# Side-chain substitutions in a minibinder for ribosomal-protein-alanine N-acetyltransferase

The target is a ribosomal-protein-alanine N-acetyltransferase from Vibrionaceae, possibly one domain of the protein. Its site spans several strands and a neighbouring helix. The 68-residue minibinder meets it mainly through its third helix, with a few contacts from its first.

Target sequence: MQINLRKATESDMDFLFELRDLTMRKYLEQVGMPTSRENYEARIRYQFDCAQIIEFSGKRIGLLKATYSPEENIWKLVQIQIHPDYQGRGIGERIIKNLLGVVKETNATVQLSVIKSNPAQQLYSKLGFIRADELEQEFIMICKP

Starting binder: MNAEQAKNTVEFLIAKLYVLIEEKNAPDEDRQEVEDVEEELNKTPDDDVDAFQKFMQDLVLLMVKIRQ

Here is the predicted structure of the unmutated complex.
């Protein structure tokens, strides 16, 4: 498998802006969440130290952002986005499975939020996530691997 | 998580990473990253839980990278 992860840097910002627009705009608009450039940048920069670029054969194709919350012993899967041209190939599933495998060894839980209309919920359920809470626009899902 | 638990987890992850690096024939850069964290760990006071938690975050993300 030719998937690589590397730390995101400032040089990736234009790519990350485009990636968010391609993968999230539809769902954000459906629930009335902001899509301005300022809001995209704020979300991309949130916990940027934990951001990794997903590469396929040297080409940037996605983002993984996961962070540890020690008070609850929870890993938050903050963002996982795959460029539309590379979706449907099991790449996101493989990355999440690997995260769950590593987290299992630290006896931690993985948590995420997902917009209610986003079909990614089906993938998360397949991987063992269950709904733990419901917000107005999102579900909170958890997996104790 | 107290400092002892966090430090023990960091040491555990370092050990797992060296095994994984060998199994996957990971690039030299990945090995260097683990060695850098291990060097910083050796300089870190035993009660600095925040530092251990930062190391843990970095090591988990690296392990996810290498398992690809």
């Amino acid at each position: 498998m030719q998937i690589n992860l590397r730390k995101a840097t400032e040089s990736d910002m234009d790519f990350l802006f485009e990636l968010r627009d391609l993968t999230m705009r539809k769902y954000l608009e459906q629930v009335g969440m902001p899509t301005s450039r300022e809001n995209y940048e704020a979300r991309i920069r949130y916990q940027f130290d934990c951001a990794q670029i997903i590469e396929f054969s040297g080409k940037r194709i996605g983002l993984l952002k996961a962070t540890y919350s020690p008070e609850e012993n929870i890993w938050k899967l903050v963002q996982i986005q795959i460029h539309p041209d590379y979706q449907g190939r099991g790449i996101g599933e493989r990355i999440i499975k690997n995260l769950l495998g590593v987290v299992k060894e630290t006896n931690a839980t993985v948590q995420l939020s997902v917009i209610k209309s986003n079909p990614a919920q089906q993938l998360y359920s397949k991987l063992g996530f269950i709904r733990a809470d419901e917000l107005e626009q999102e579900f909170i899902m958890i997996c104790k691997p | 998580m107290n400092a002892e638990q966090a430090k023990n987890t960091v040491e555990f992850l370092i050990a797992k990473l060296y095994v994984l690096i060998e199994e996957k024939n990971a690039p030299d850069e990945d090995r260097q990253e683990v060695e850098d964290v291990e060097e910083e760990l050796n300089k870190t006071p035993d009660d600095d839980v925040d530092a251990f938690q930062k190391f843990m975050q970095d090591l988990v993300l690296l392990m996810v990278k290498i398992r690809q």

All structures and binding effects described here are computed, not measured. Every substitution is in the binder, and each mutant is made from, and compared with, the best design so far.

## Val64Lys

Val64Lys ranks far worse. The original valine, in the third helix, rests against the target's Asn98, Leu99 and Val102, while the mutant yields no reliable bound structure. This largely nonpolar patch probably cannot accommodate a long, charged side chain.

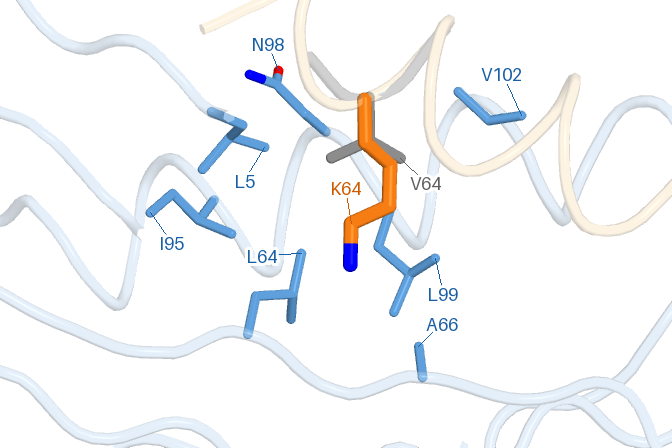
Val64Lys, overlaid on the earlier design's pose near target Leu5, Asn98, Leu99 and Val102, with the old side chain gray, the new one orange and target residues blue. Each close-up shows one of several predicted models, with close polar atoms joined by dashes; only those that persist from model to model count as bonds in the text.

## Gln68Met

Gln68Met leaves predicted binding about the same. At the binder's C-terminus, methionine trades contact with the target's Leu5 for Arg94, Ile95 and Asn98, keeping Ile3 and a backbone hydrogen bond to Arg94. The gains and losses may cancel, and glutamine stays.

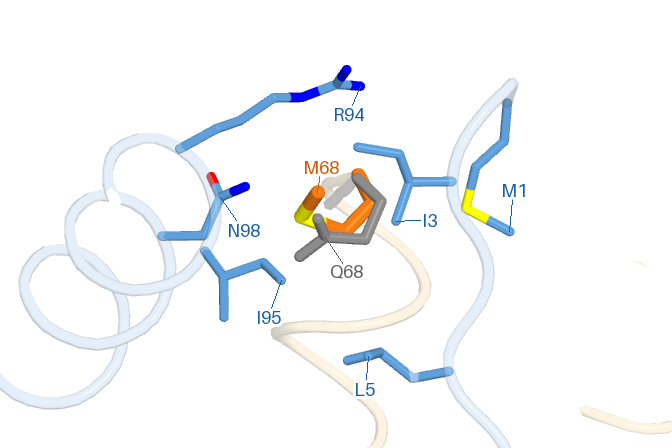
Gln68Met near target Ile3, Leu5, Arg94, Ile95 and Asn98.

## Gln57Val/Val64Ser

With Gln57Val/Val64Ser, predicted binding is far weaker, and the binder cannot be placed with confidence. Gln57 originally hydrogen-bonds to the target's Thr67 and Tyr68 backbone, which a valine side chain cannot do. Serine also removes nonpolar bulk at position 64, so either change could be responsible.

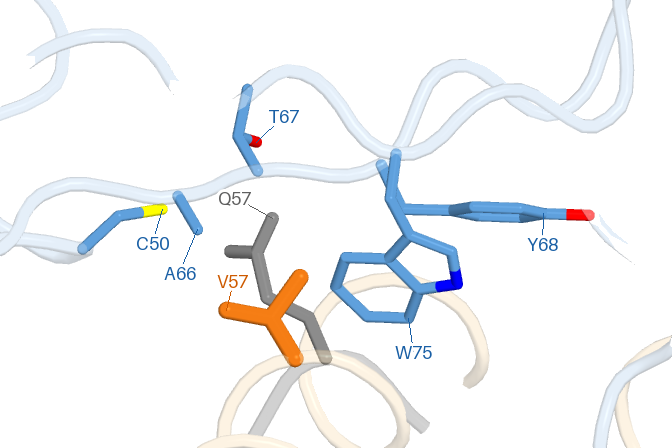
Gln57Val near target Cys50, Thr67, Tyr68 and Trp75.

## Arg67His

Arg67His ranks about the same and is not kept. Arginine lies along the target's Asn98, Gly101 and Val102, whereas histidine reaches only Asn98. The lost contacts seem to contribute little.

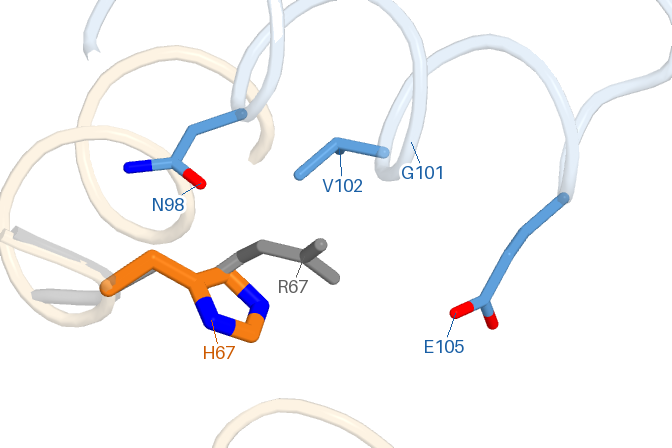
Arg67His near target Asn98, Gly101, Val102 and Glu105.

## Phe12Leu/Val60Ala

Phe12Leu/Val60Ala is predicted to bind worse. In the first helix, leucine only grazes the target's Glu105, where phenylalanine sat firmly. Alanine at 60 keeps the target's Trp75 but loses Val102. Both smaller side chains plausibly loosen the fit, though their effects cannot be separated.

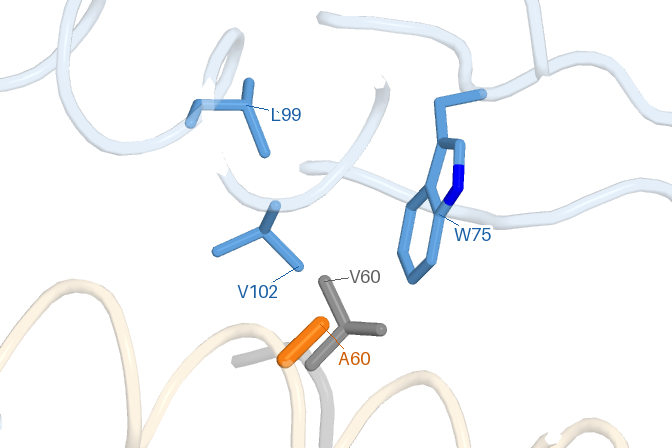
Val60Ala near target Trp75, Leu99 and Val102.

## Gln57Asn

Predicted binding is weaker with Gln57Asn. The shorter amide retains both hydrogen bonds and touches the target's Trp75, but loses Cys50. Glutamine's extra carbon may allow a more comfortable fit. A new salt bridge between binder Asp58 and target Lys7 does not compensate.

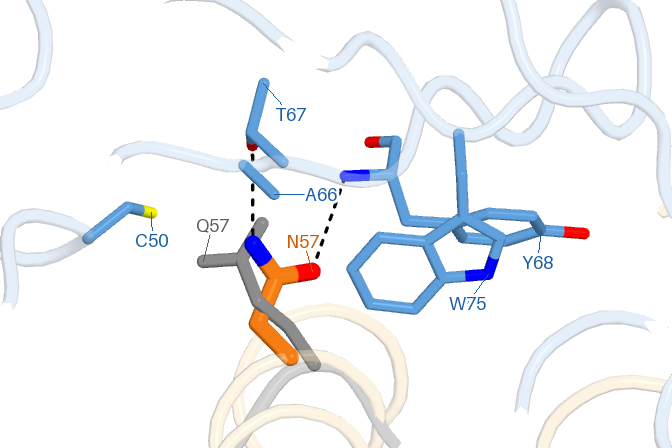
Gln57Asn near target Cys50, Thr67, Tyr68 and Trp75.

## Val64Ala

Val64Ala ranks far worse. Valine's contacts with the target's Asn98, Leu99 and Val102 give way to faint brushes with Leu5 and Val102. Taken with the lysine result, this suggests that position 64 needs both nonpolar character and enough volume to fill its space.

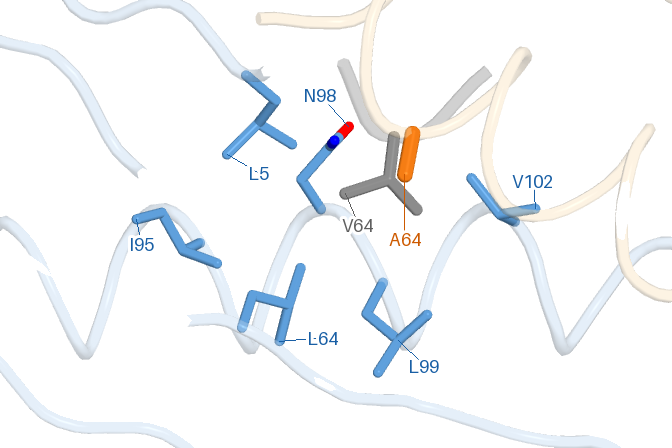
Val64Ala near target Leu5, Asn98, Leu99 and Val102.

## Val60Tyr

Val60Tyr is predicted to bind worse. Tyrosine keeps the target's Trp75 and Val102, adds Tyr68 and hydrogen-bonds to Thr106. However, binder Gln57 loses target Trp75, and binder Val64 loses target Asn98. The large ring may gain its contacts by displacing its neighbours.

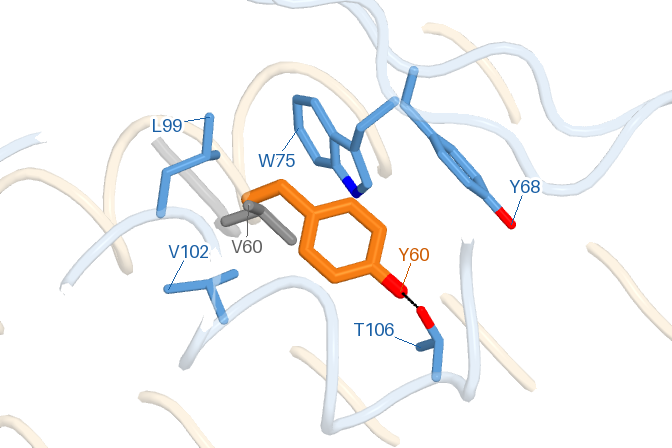
Val60Tyr near target Tyr68, Trp75, Val102 and Thr106.

## Met1Leu/Leu61Phe

Met1Leu/Leu61Phe ranks better and becomes the best design so far. Phenylalanine extends position 61 beyond the target's Cys50 and Gln52 to Leu64 and Ala66, nonpolar strand residues that suit an aromatic ring.

At the binder's N-terminus, methionine scarcely met the target's Tyr68 and Asn73. Leucine settles against Asn73 and forms a backbone hydrogen bond with Pro70. Binder Gln53 also gains a hydrogen bond to the target's Tyr68 backbone. Neither substitution is tested alone, so the credit belongs to the pair.

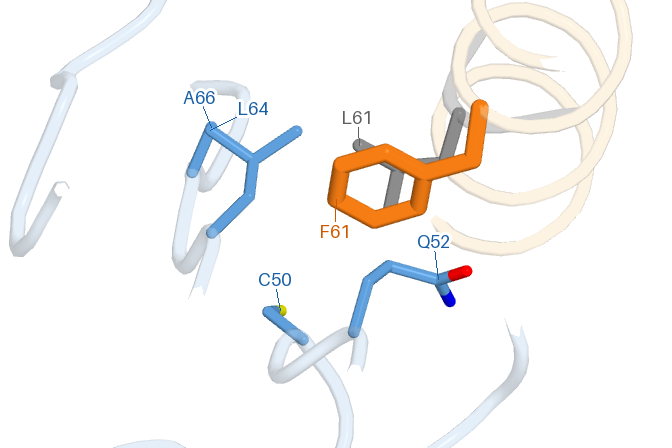
Leu61Phe near target Cys50, Gln52, Leu64 and Ala66.

## Gln57Lys

Gln57Lys makes predicted binding far weaker. Lysine forms a salt bridge with the target's Asp49 and touches Cys50 and Trp75, but gives up the hydrogen bonds to Thr67 and the Tyr68 backbone. The charge pair appears a poor replacement for a well-placed amide.

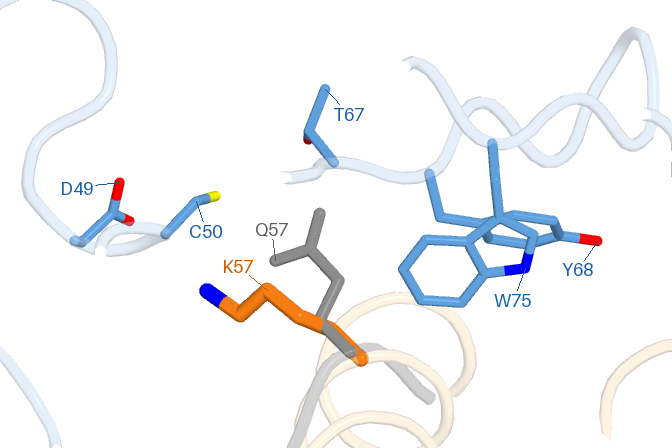
Gln57Lys near target Asp49, Cys50, Thr67, Tyr68 and Trp75.

## Gln68Leu

Predicted binding is stronger with Gln68Leu, which is carried forward. Glutamine here touches only the target's Ile3, besides its backbone hydrogen bond to Arg94. Leucine keeps that bond and nestles among Leu5, Arg94, Ile95 and Asn98. Its branched shape may fit better than methionine, which missed Leu5, although that was tried in an earlier design.

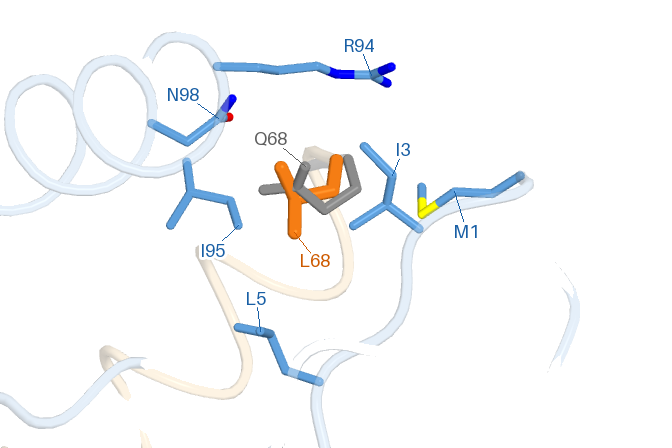
Gln68Leu near target Ile3, Leu5, Arg94, Ile95 and Asn98.

## Met63Ala

Met63Ala makes no appreciable difference to the ranking, and methionine stays. Alanine still touches the target's Val102, while binder Arg67 gains a hydrogen bond to target Asn98. A long side chain seems unnecessary at position 63.

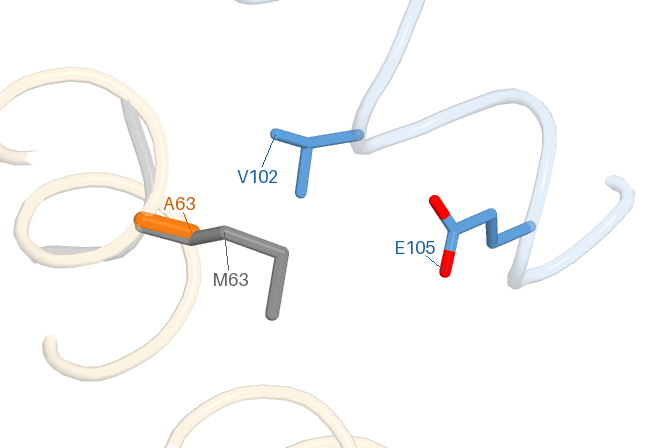
Met63Ala near target Val102 and Glu105.

## Leu68Ala

Leu68Ala is predicted to bind far worse. Alanine reaches only the target's Ile3, losing leucine's contacts with Leu5, Arg94, Ile95 and Asn98 along with the backbone hydrogen bond. Binder Val64 also loses target Val102, suggesting that a larger terminal residue helps seat the adjoining helix.

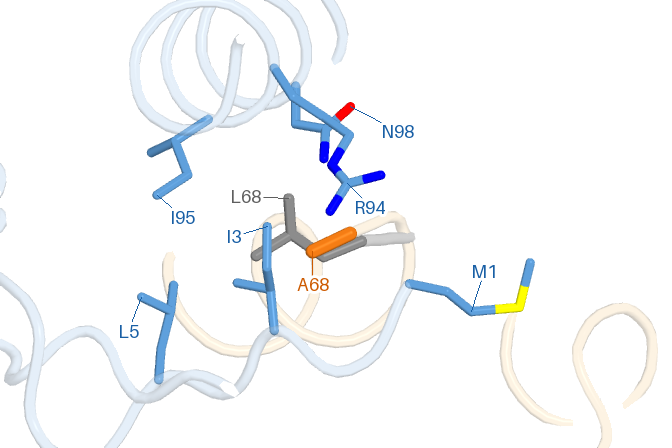
Leu68Ala near target Ile3, Leu5, Arg94, Ile95 and Asn98.

## Gln53Met/Ile66Val

Gln53Met/Ile66Val ranks worse. Methionine still lies against the target's Tyr68 and Pro70 but lacks glutamine's hydrogen bond to the Tyr68 backbone, and binder Val49 loses target Pro70. The missing bond is a plausible cause. Position 66 has no consistent target contact with either residue, but could act through the binder's fold.

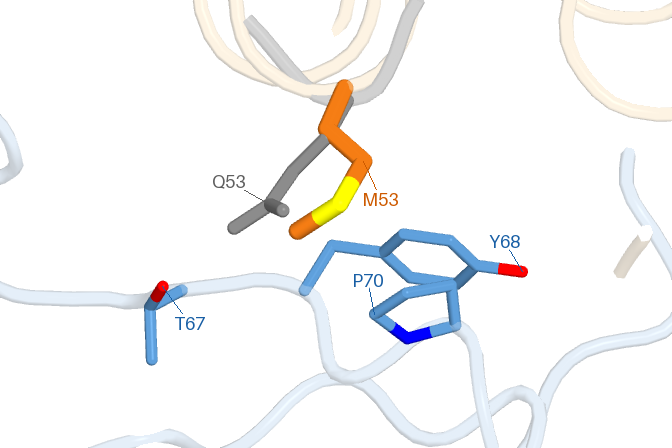
Gln53Met near target Thr67, Tyr68 and Pro70.

## Lys65Glu/Leu68Ala

For Lys65Glu/Leu68Ala, predicted binding is far weaker, and no dependable complex emerges. Lys65 originally leans against the target's Leu5, and glutamate shortens it and reverses its charge. Since Leu68Ala alone already ranks far worse, the glutamate's own effect is unclear.

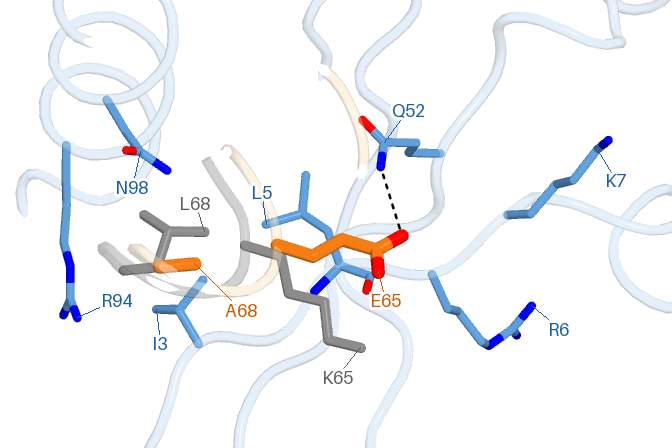
Lys65Glu/Leu68Ala near target Leu5, Lys7, Arg94 and Asn98.

## Lys65Pro

Lys65Pro ranks far worse. Proline still touches the target's Leu5, but binder Leu68 loses target Ile95, and binder Arg67 loses its salt bridge with target Glu105. Lacking a backbone NH, proline probably distorts the end of the helix and shifts these residues.

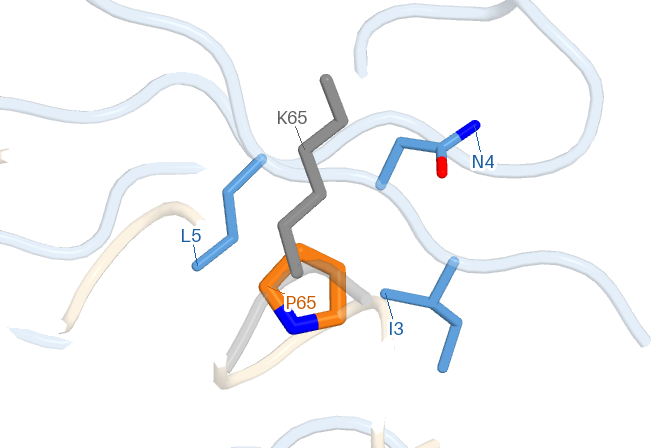
Lys65Pro near target Ile3, Asn4 and Leu5.

## Leu13Lys

Leu13Lys is predicted to bind better and is kept. Leucine, in the first helix, touches only the target's Thr106. Lysine retains that contact and adds a salt bridge with Glu105 and a hydrogen bond to the Val102 backbone. Its long, positive side chain appears well matched to this polar edge, and binder Phe12 now reaches target Thr106 too.

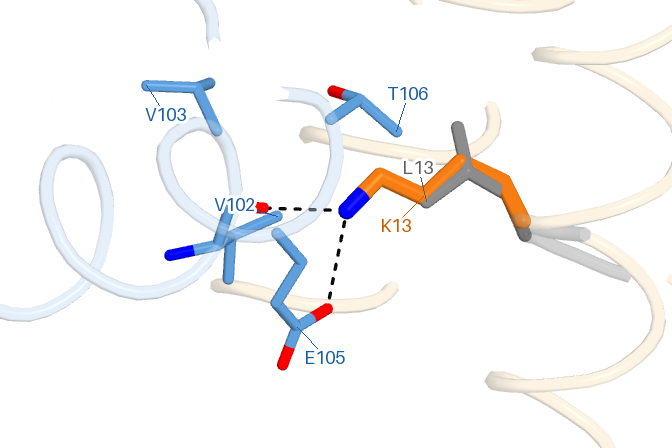
Leu13Lys near target Val102, Glu105 and Thr106.

## Met1Leu/Leu13Lys/Leu61Phe/Gln68Leu

The best design overall carries these four substitutions. It ranks far better than the starting binder and has a confidently predicted interface.

Final binder: LNAEQAKNTVEFKIAKLYVLIEEKNAPDEDRQEVEDVEEELNKTPDDDVDAFQKFMQDLVFLMVKIRL

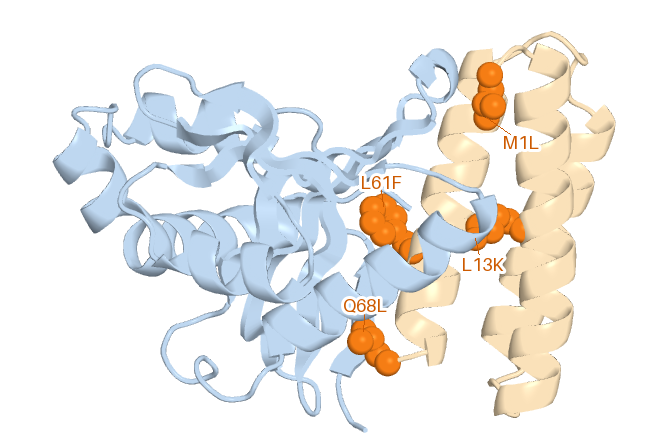
The final complex, with the target pale blue, the binder pale orange and side chains that differ from the start as orange spheres.

## What the target wants from a binder

The predictions favor a third helix with closely fitted nonpolar side chains. Binder position 64 prefers valine against the target's Leu99 and Val102, and position 68 prefers leucine between the target's Leu5 and Ile95. Valine at 60 fits beside target Trp75. Phenylalanine at 61 covers target Leu64 and Ala66, though its benefit is seen only together with Leu1.

Polar side chains are favored where they have specific partners. These are glutamine at binder position 57, and probably 53, for the target's Tyr68 backbone, and lysine at 13 for its Glu105. Binder positions 63 and 67 tolerate the smaller residues tried.

The predictions argue against alanine at binder positions 64 or 68, lysine at 57 or 64, asparagine at 57, tyrosine at 60 and proline at 65. Added contacts appear to help only when the neighbouring helix residues stay well seated.